Student: The target is a polymerase beta nucleotidyltransferase domain-containing protein from Pasteurellaceae: MDNFGLSIRATETIQNILKKYPEVEQAIIYGSRAKGNYREGSDIDLTLKGNHLTRSILSKIWLDLDDSNSPYLFDLSIYHELSNQDLVEHINRVGKLFYQRIT

The starting binder is a nanobody, numbered sequentially rather than by an antibody scheme: QVQLVESGGGMVQPGGSLRLSCAASGFTFINKGMSWVRRAPGKGPEWVSYINLASQFILYADSVKGRFTISRDNAKNTLYLQMNSLKPEDTALYYCARRKISRLPLAYWGQGTQVTVSS

Co-folded model of the target and the binder:
């Protein structure tokens, strides 16, 4: 399984935060970490999928990630609300499953 | 290389308004969340506001909520801060940053744009 250049602790921290929000059905990692050309300090680019996601929930998740002990900077978005087609195509081409909610 | 150039500062009376701009180059602006950070005389940097890459959510420091509005124009690679109902405590150098908190040394923080609110 690809670890996207993240430690087990970092991965668990992020996934445990996402688990707090049942509206998050999937998180897709994209960008350099999904492509494998990341650097040590590269951002973590996540787009979230879920029928009940709201912008309010997205901001709460971002704040939890920002307040965690993670050394990484996060970019979060709601996938279905993205209007930049180049970004959507990038995500569809190189994006990889990072988190899947188990119901 | 990443460049962020702030403008739009000036002197205003309390209750006045200013609009700051940040011209970005050297990175894919539309894929990055952006912040405004300010540094008052004799103080360390204070985060002011954040907007994610697609303007899906926006955050403000409690001290500016209801008075400041962050926005972005991804076609122009430009970040904005509309500042209304300005107070003397808003006096600071204002910088844009790619994220909520700068990880860069203080010397890397360019010139910024000065906002001075005084009678």
């Amino acid at each position: 399984m690809d670890n996207f250049g993240l430690s087990i602790r970092a991965t668990e921290t992020i996934q445990n935060i996402l688990k707090k929000y049942p509206e998050v059905e999937q998180a897709i990692i994209y960008g350099s970490r999904a492509k494998g050309n990341y650097r040590e300090g590269s951002d973590i680019d996540l787009t979230l999928k879920g029928n009940h996601l709201t912008r309010s929930i997205l901001s709460k998740i971002w704040l939890d990630l920002d307040d965690s002990n993670s050394p990484y900077l996060f970019d979060l978005s709601i996938y279905h609300e993205l209007s930049n087609q180049d970004l959507v195509e990038h995500i569809n081409r190189v994006g990889k499953l990072f988190y899947q909610r188990i119901t | 290389q990443v460049q962020l150039v702030e403008s739009g500062g000036g002197m205003v009376q309390p209750g006045g308004s200013l609009r700051l701009s940040c011209a970005a180059s050297g990175f894919t602006f539309i894929n990055k969340g952006m912040s405004w950070v300010r540094r008052a005389p004799g103080k360390g940097p204070e985060w002011v506001s954040y907007i994610n890459l697609a303007s899906q959510f926006i955050l403000y420091a409690d001290s500016v909520k209801g008075r400041f509005t962050i926005s972005r124009d991804n076609a122009k690679n430009t970040l904005y801060l509309q500042m209304n109902s300005l107070k003397p405590e808003d006096t600071a150098l204002y910088y844009c940053a790619r994220r909520k908190i700068s990880r860069l040394p203080l010397a890397y923080w360019g010139q910024g744009t000065q906002v001075t609110v005084s009678s």

Where do they meet?

Tutor: The target offers a helix bearing Leu58, Trp62, Leu63 and Asp66, a strand running from Phe74 to Ile78, and a loop carrying Asp43. The binder's CDR2 covers helix and strand, CDR1 reaches Asp43 and Asp75, and CDR3 forms salt bridges to Asp43 and Asp66. All structures and outcomes here are computed predictions, with no binding measured.

Student: What does Y50L do in the binder?

Tutor: It is predicted to weaken binding greatly. Binder Tyr50 rests against target Trp62, and with leucine no reliable complex emerges, perhaps because it lacks both ring and hydroxyl. The starting design remains our template, the best so far.

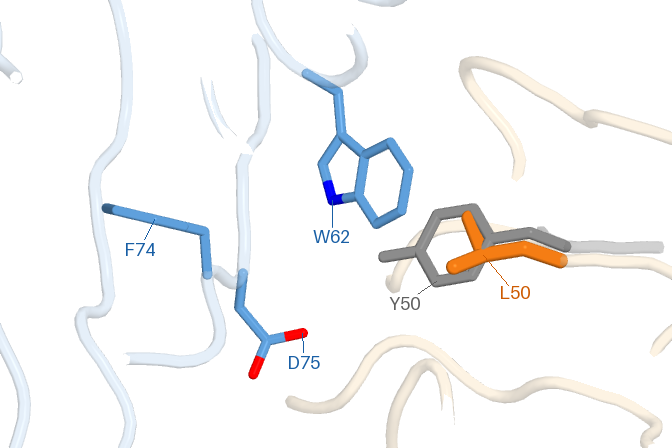
Y50L near target Trp62, Phe74 and Asp75, with the old side chain gray, the new one orange and target residues blue. Each close-up shows one of several predicted models, with close polar atoms joined by dashes; the text counts only contacts that most of the models share.

Student: And I101R, in CDR3?

Tutor: Predicted affinity rises sharply, and this mutant becomes the template. Binder Ile101 has no stable partner, whereas arginine lies against target Leu63, forms salt bridges with Asp66 and Asp67, and hydrogen-bonds to Asp66 through its backbone. A long, positive side chain seems well suited to this acidic end of the helix. Nearby contacts shift too, with binder Arg98 gaining a salt bridge to target Asp75.

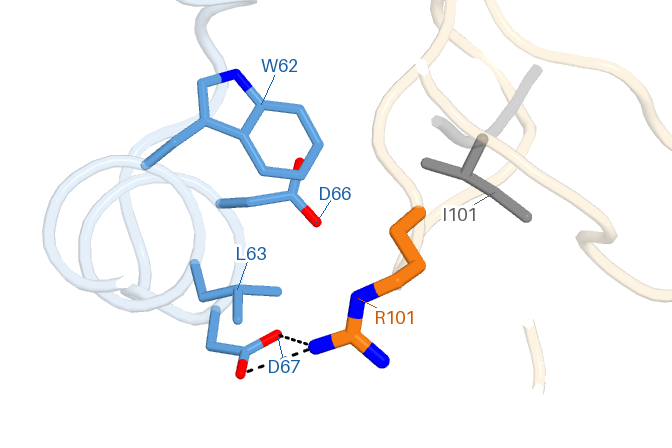
I101R, with the old binder laid onto the new pose, near target Trp62, Leu63, Asp66 and Asp67.

Student: What about N52D, in CDR2?

Tutor: It ranks far lower. Binder Asn52 hydrogen-bonds to the backbone of target Leu76, and the mutant cannot be placed with confidence. Aspartate is similar in shape, so the likely trouble is its negative charge or the missing amide donor.

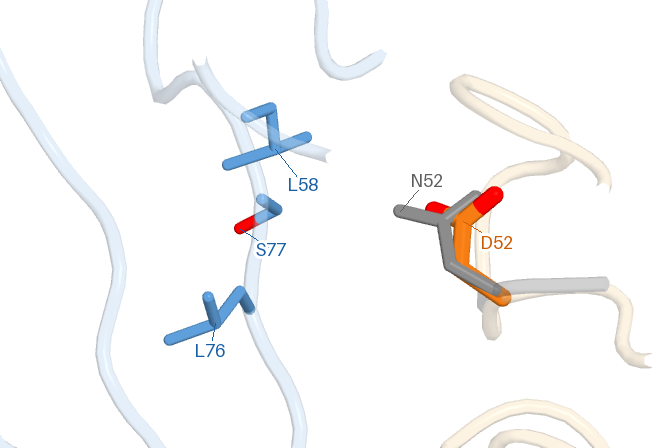
N52D near target Leu58, Leu76 and Ser77.

Student: How does Q56N fare?

Tutor: It is predicted to be strongly deleterious. Binder Gln56 nestles between helix and strand, touching target Arg55, Leu58, Ser77 and Ile78 and hydrogen-bonding to the Ile78 backbone. Asparagine gives no convincing pose, plausibly because its amide falls one carbon short.

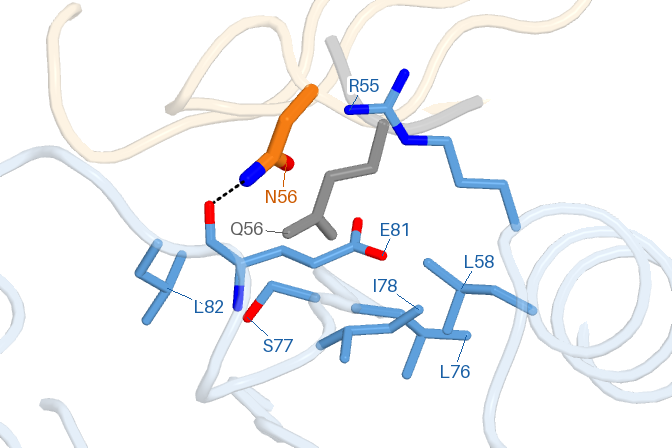
Q56N among target residues including Arg55, Leu58, Ser77 and Ile78.

Student: And S55F together with L59I?

Tutor: The pair is predicted to be neutral, so the template stays. Binder position 55 only grazes target Arg55 with either side chain, and Ile59 covers target Trp62 and Leu63 as leucine does. A new contact between binder Arg103 and target Asn69 brings no evident gain.

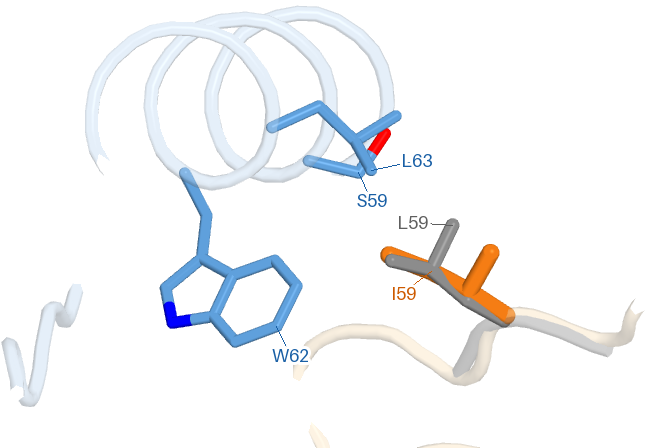
L59I from the double mutant, near target Ser59, Trp62 and Leu63.

Student: What about L59I alone?

Tutor: Predicted affinity holds steady, and the mutation is not kept. Isoleucine retains the contacts with target Trp62 and Leu63 and adds Ser59, suggesting that either hydrophobic shape fits this helix face.

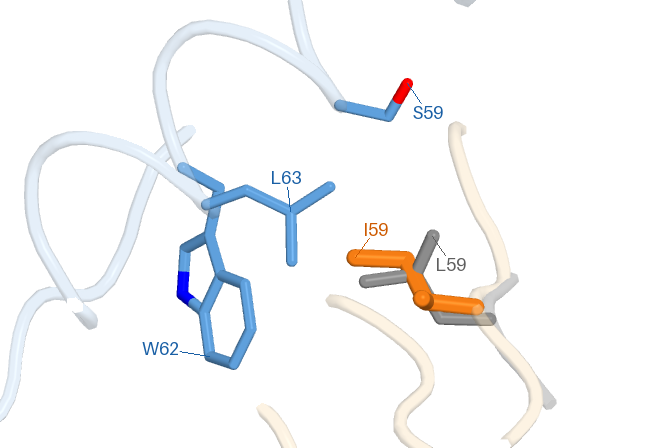
L59I alone, near target Ser59, Trp62 and Leu63.

Student: What happens with I30S and R103N?

Tutor: Together they are predicted to strengthen binding, and both enter the template. In CDR1, Ile30 only brushes target Asn84, while serine's hydroxyl makes a hydrogen bond to it. Binder position 103 has no lasting contact before or after. Since the mutations come together, neither can take the credit alone.

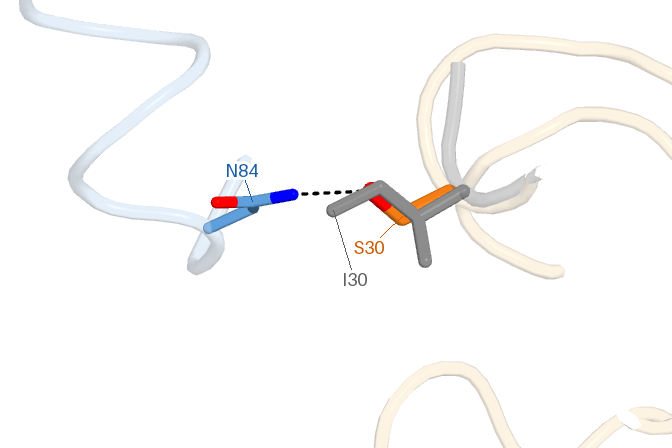
I30S beside target Asn84.

Student: And R101Y with S102Y?

Tutor: Predicted affinity falls steeply. In the template, binder Arg101 touches target Trp62 and Leu63 and pairs with Asp66 and Asp67, while binder Ser102 hydrogen-bonds to Asp66. Neither tyrosine keeps a stable contact, and binder Tyr50 and Lys100 lose hydrogen bonds too. Bulky neutral rings seem a poor match for this acidic patch, though their separate effects are unknown.

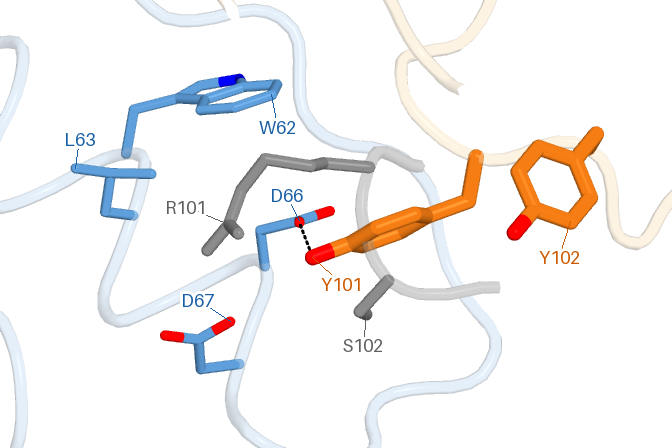
R101Y and S102Y near target Trp62, Leu63, Asp66 and Asp67.

Student: What does Q56S do?

Tutor: This mutant ranks much lower and has no dependable pose. Like asparagine, serine is probably too short to reach the backbone of target Ile78 or fill the space beside Leu58.

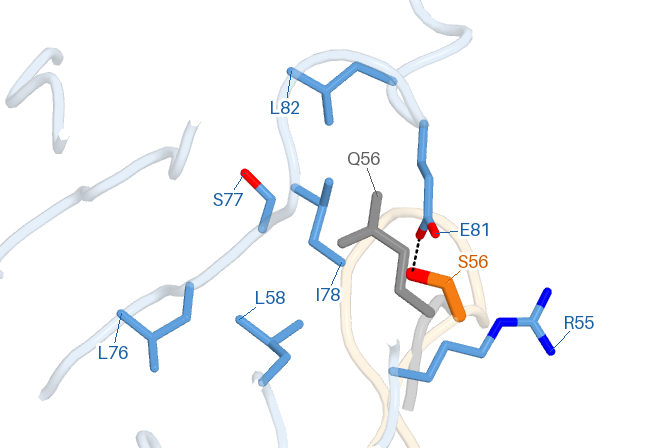
Q56S among target residues including Arg55, Leu58, Ser77 and Ile78.

Student: And L53V, in CDR2?

Tutor: It is predicted to weaken binding severely, leaving the binder's placement uncertain. Binder Leu53 only skims target Tyr30, Asp75, Leu76, Ser77 and Leu87, so the contacts do not readily explain so large an effect.

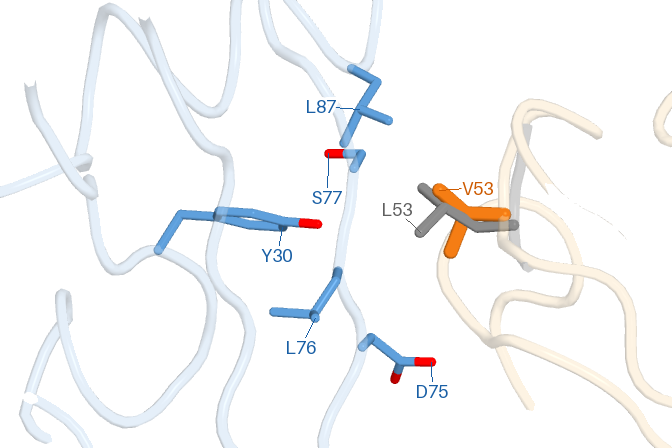
L53V near target Tyr30, Asp75, Leu76, Ser77 and Leu87.

Student: How about Y50F?

Tutor: Predicted affinity falls a long way. In this template, binder Tyr50 both leans on target Trp62 and hydrogen-bonds to it, and phenylalanine keeps only the packing. Taken with the leucine mutant, this suggests that the hydroxyl matters.

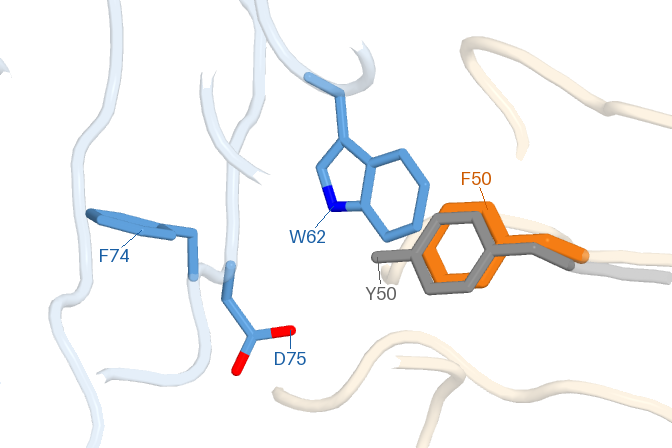
Y50F near target Trp62, Phe74 and Asp75.

Student: And S55E?

Tutor: It ranks about level with the template, which is retained. Glutamate could in principle pair with target Arg55, but it makes only glancing contact, as serine does.

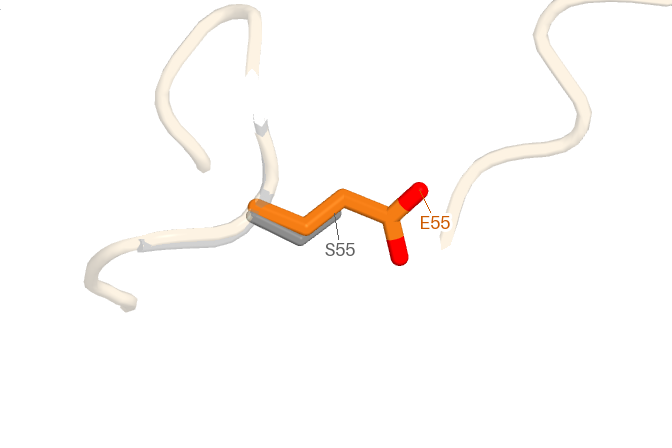
S55E, with no target residue close enough to be drawn.

Student: What does R99N do in CDR3?

Tutor: It is predicted to be beneficial and joins the template. Both side chains merely brush target Leu73, and binder Arg101 loses its contact with target Trp62, so the contacts leave the gain unexplained.

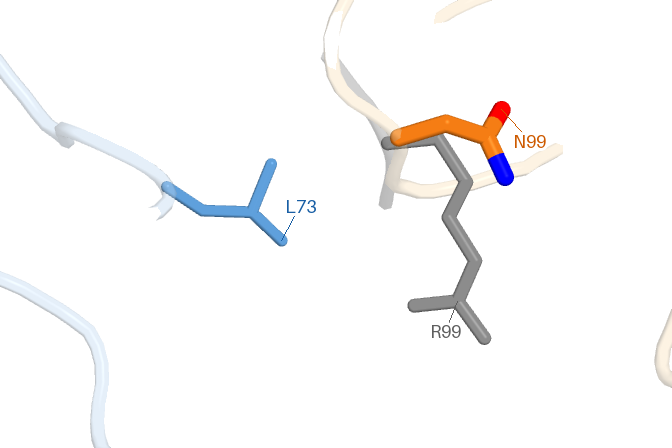
R99N beside target Leu73.

Student: And F57Q, in CDR2?

Tutor: That ranks far lower. Binder Phe57 spreads over target Leu58, Ser59 and Trp62, while glutamine misses Leu58. Binder Gln56 also loses that contact, and binder Arg98 loses its salt bridge to target Asp75. A polar amide seems unable to replace the ring on this largely hydrophobic surface, despite some new contacts elsewhere.

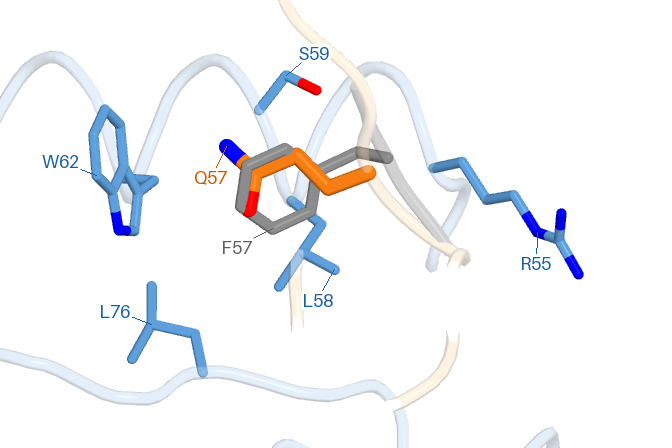
F57Q near target Arg55, Leu58, Ser59, Trp62 and Leu76.

Student: What about L59T?

Tutor: It is predicted to weaken binding. Binder Leu59 sits against target Trp62 and Leu63, which threonine hardly reaches. Isoleucine is also beta-branched and is tolerated, so threonine's smaller size or polarity is the likelier cause.

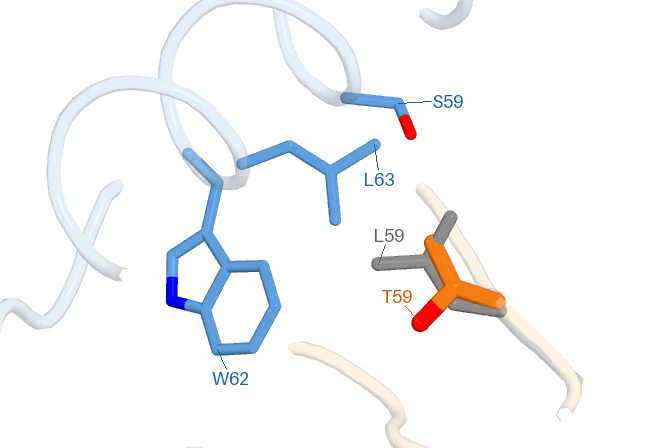
L59T near target Ser59, Trp62 and Leu63.

Student: And Q56N on the present template?

Tutor: Predicted affinity again falls sharply, with no trustworthy pose. The CDR1 and CDR3 changes apparently cannot make up for glutamine's reach to target Ile78.

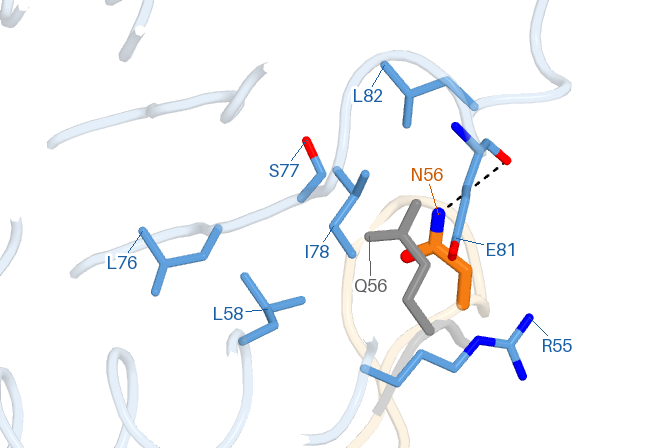
Q56N near target residues including Arg55, Leu58, Ser77 and Ile78.

Student: How does S30T compare?

Tutor: It is predicted to be neutral, and serine stays. Threonine only grazes target Asn84 and loses the hydrogen bond, which suggests that this bond contributes little. Binder Leu53 gains a contact with target Asp75, however, which might compensate.

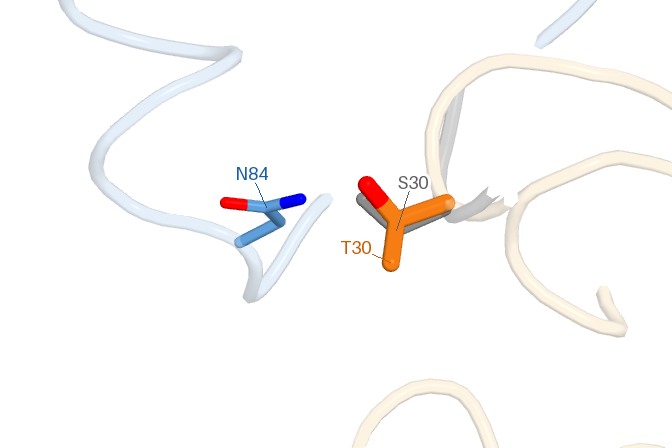
S30T beside target Asn84.

Student: And N99S?

Tutor: Predicted affinity is essentially unchanged, so asparagine stays. Either residue scarcely meets target Leu73, and the two small polar side chains seem interchangeable here.

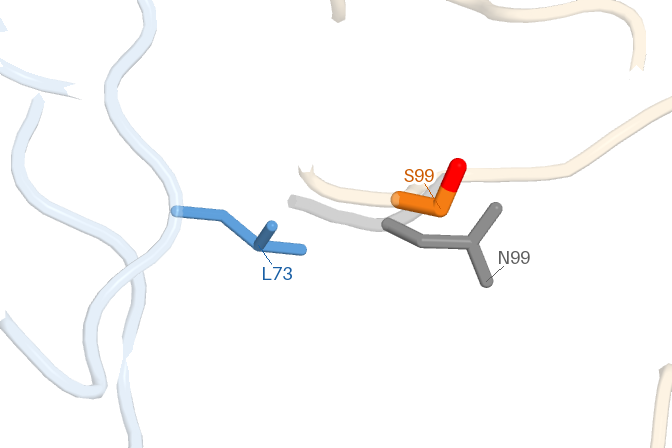
N99S beside target Leu73.

Student: Which design ranks highest overall?

Tutor: The template carrying I30S, R99N, I101R and R103N, which ranks far higher than the start and has a confidently predicted interface: QVQLVESGGGMVQPGGSLRLSCAASGFTFSNKGMSWVRRAPGKGPEWVSYINLASQFILYADSVKGRFTISRDNAKNTLYLQMNSLKPEDTALYYCARNKRSNLPLAYWGQGTQVTVSS

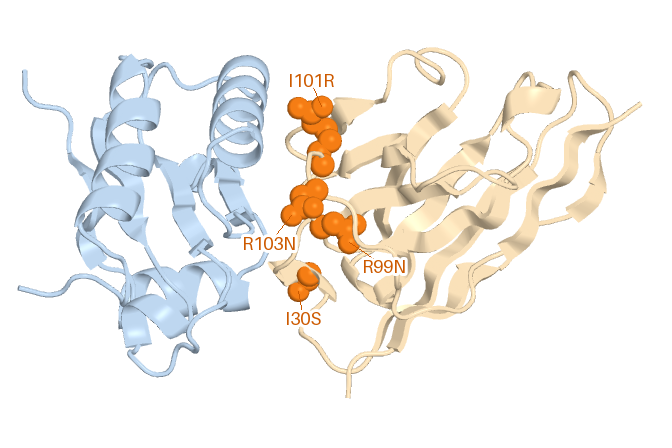
The whole final complex, with the target pale blue, the binder pale orange and side chains that differ from the start as orange spheres.

Student: So what does this target want from a binder?

Tutor: The predictions favor a closely fitted CDR2. Against target Leu58, Trp62 and Leu63, that means binder Tyr50 with its hydroxyl, the ring of Phe57, and leucine or isoleucine at 59. Along the target's strand, they favor binder Leu53 and the amides of Asn52 and Gln56, which bond to the target's backbone.

They also favor positive charge facing the target's aspartates, most clearly binder Arg101 opposite Asp66 and Asp67. Binder Lys32 and Arg98 pair with target Asp43 and Asp75, though no mutant tests them. At the binder's margins, small polar residues suit 30 and 99, and 55 tolerates variety. The changes to avoid are shortening Gln56 or Leu53, making 52 acidic, removing the hydroxyl at 50, putting polar residues at 57 or 59, and placing tyrosines at both 101 and 102.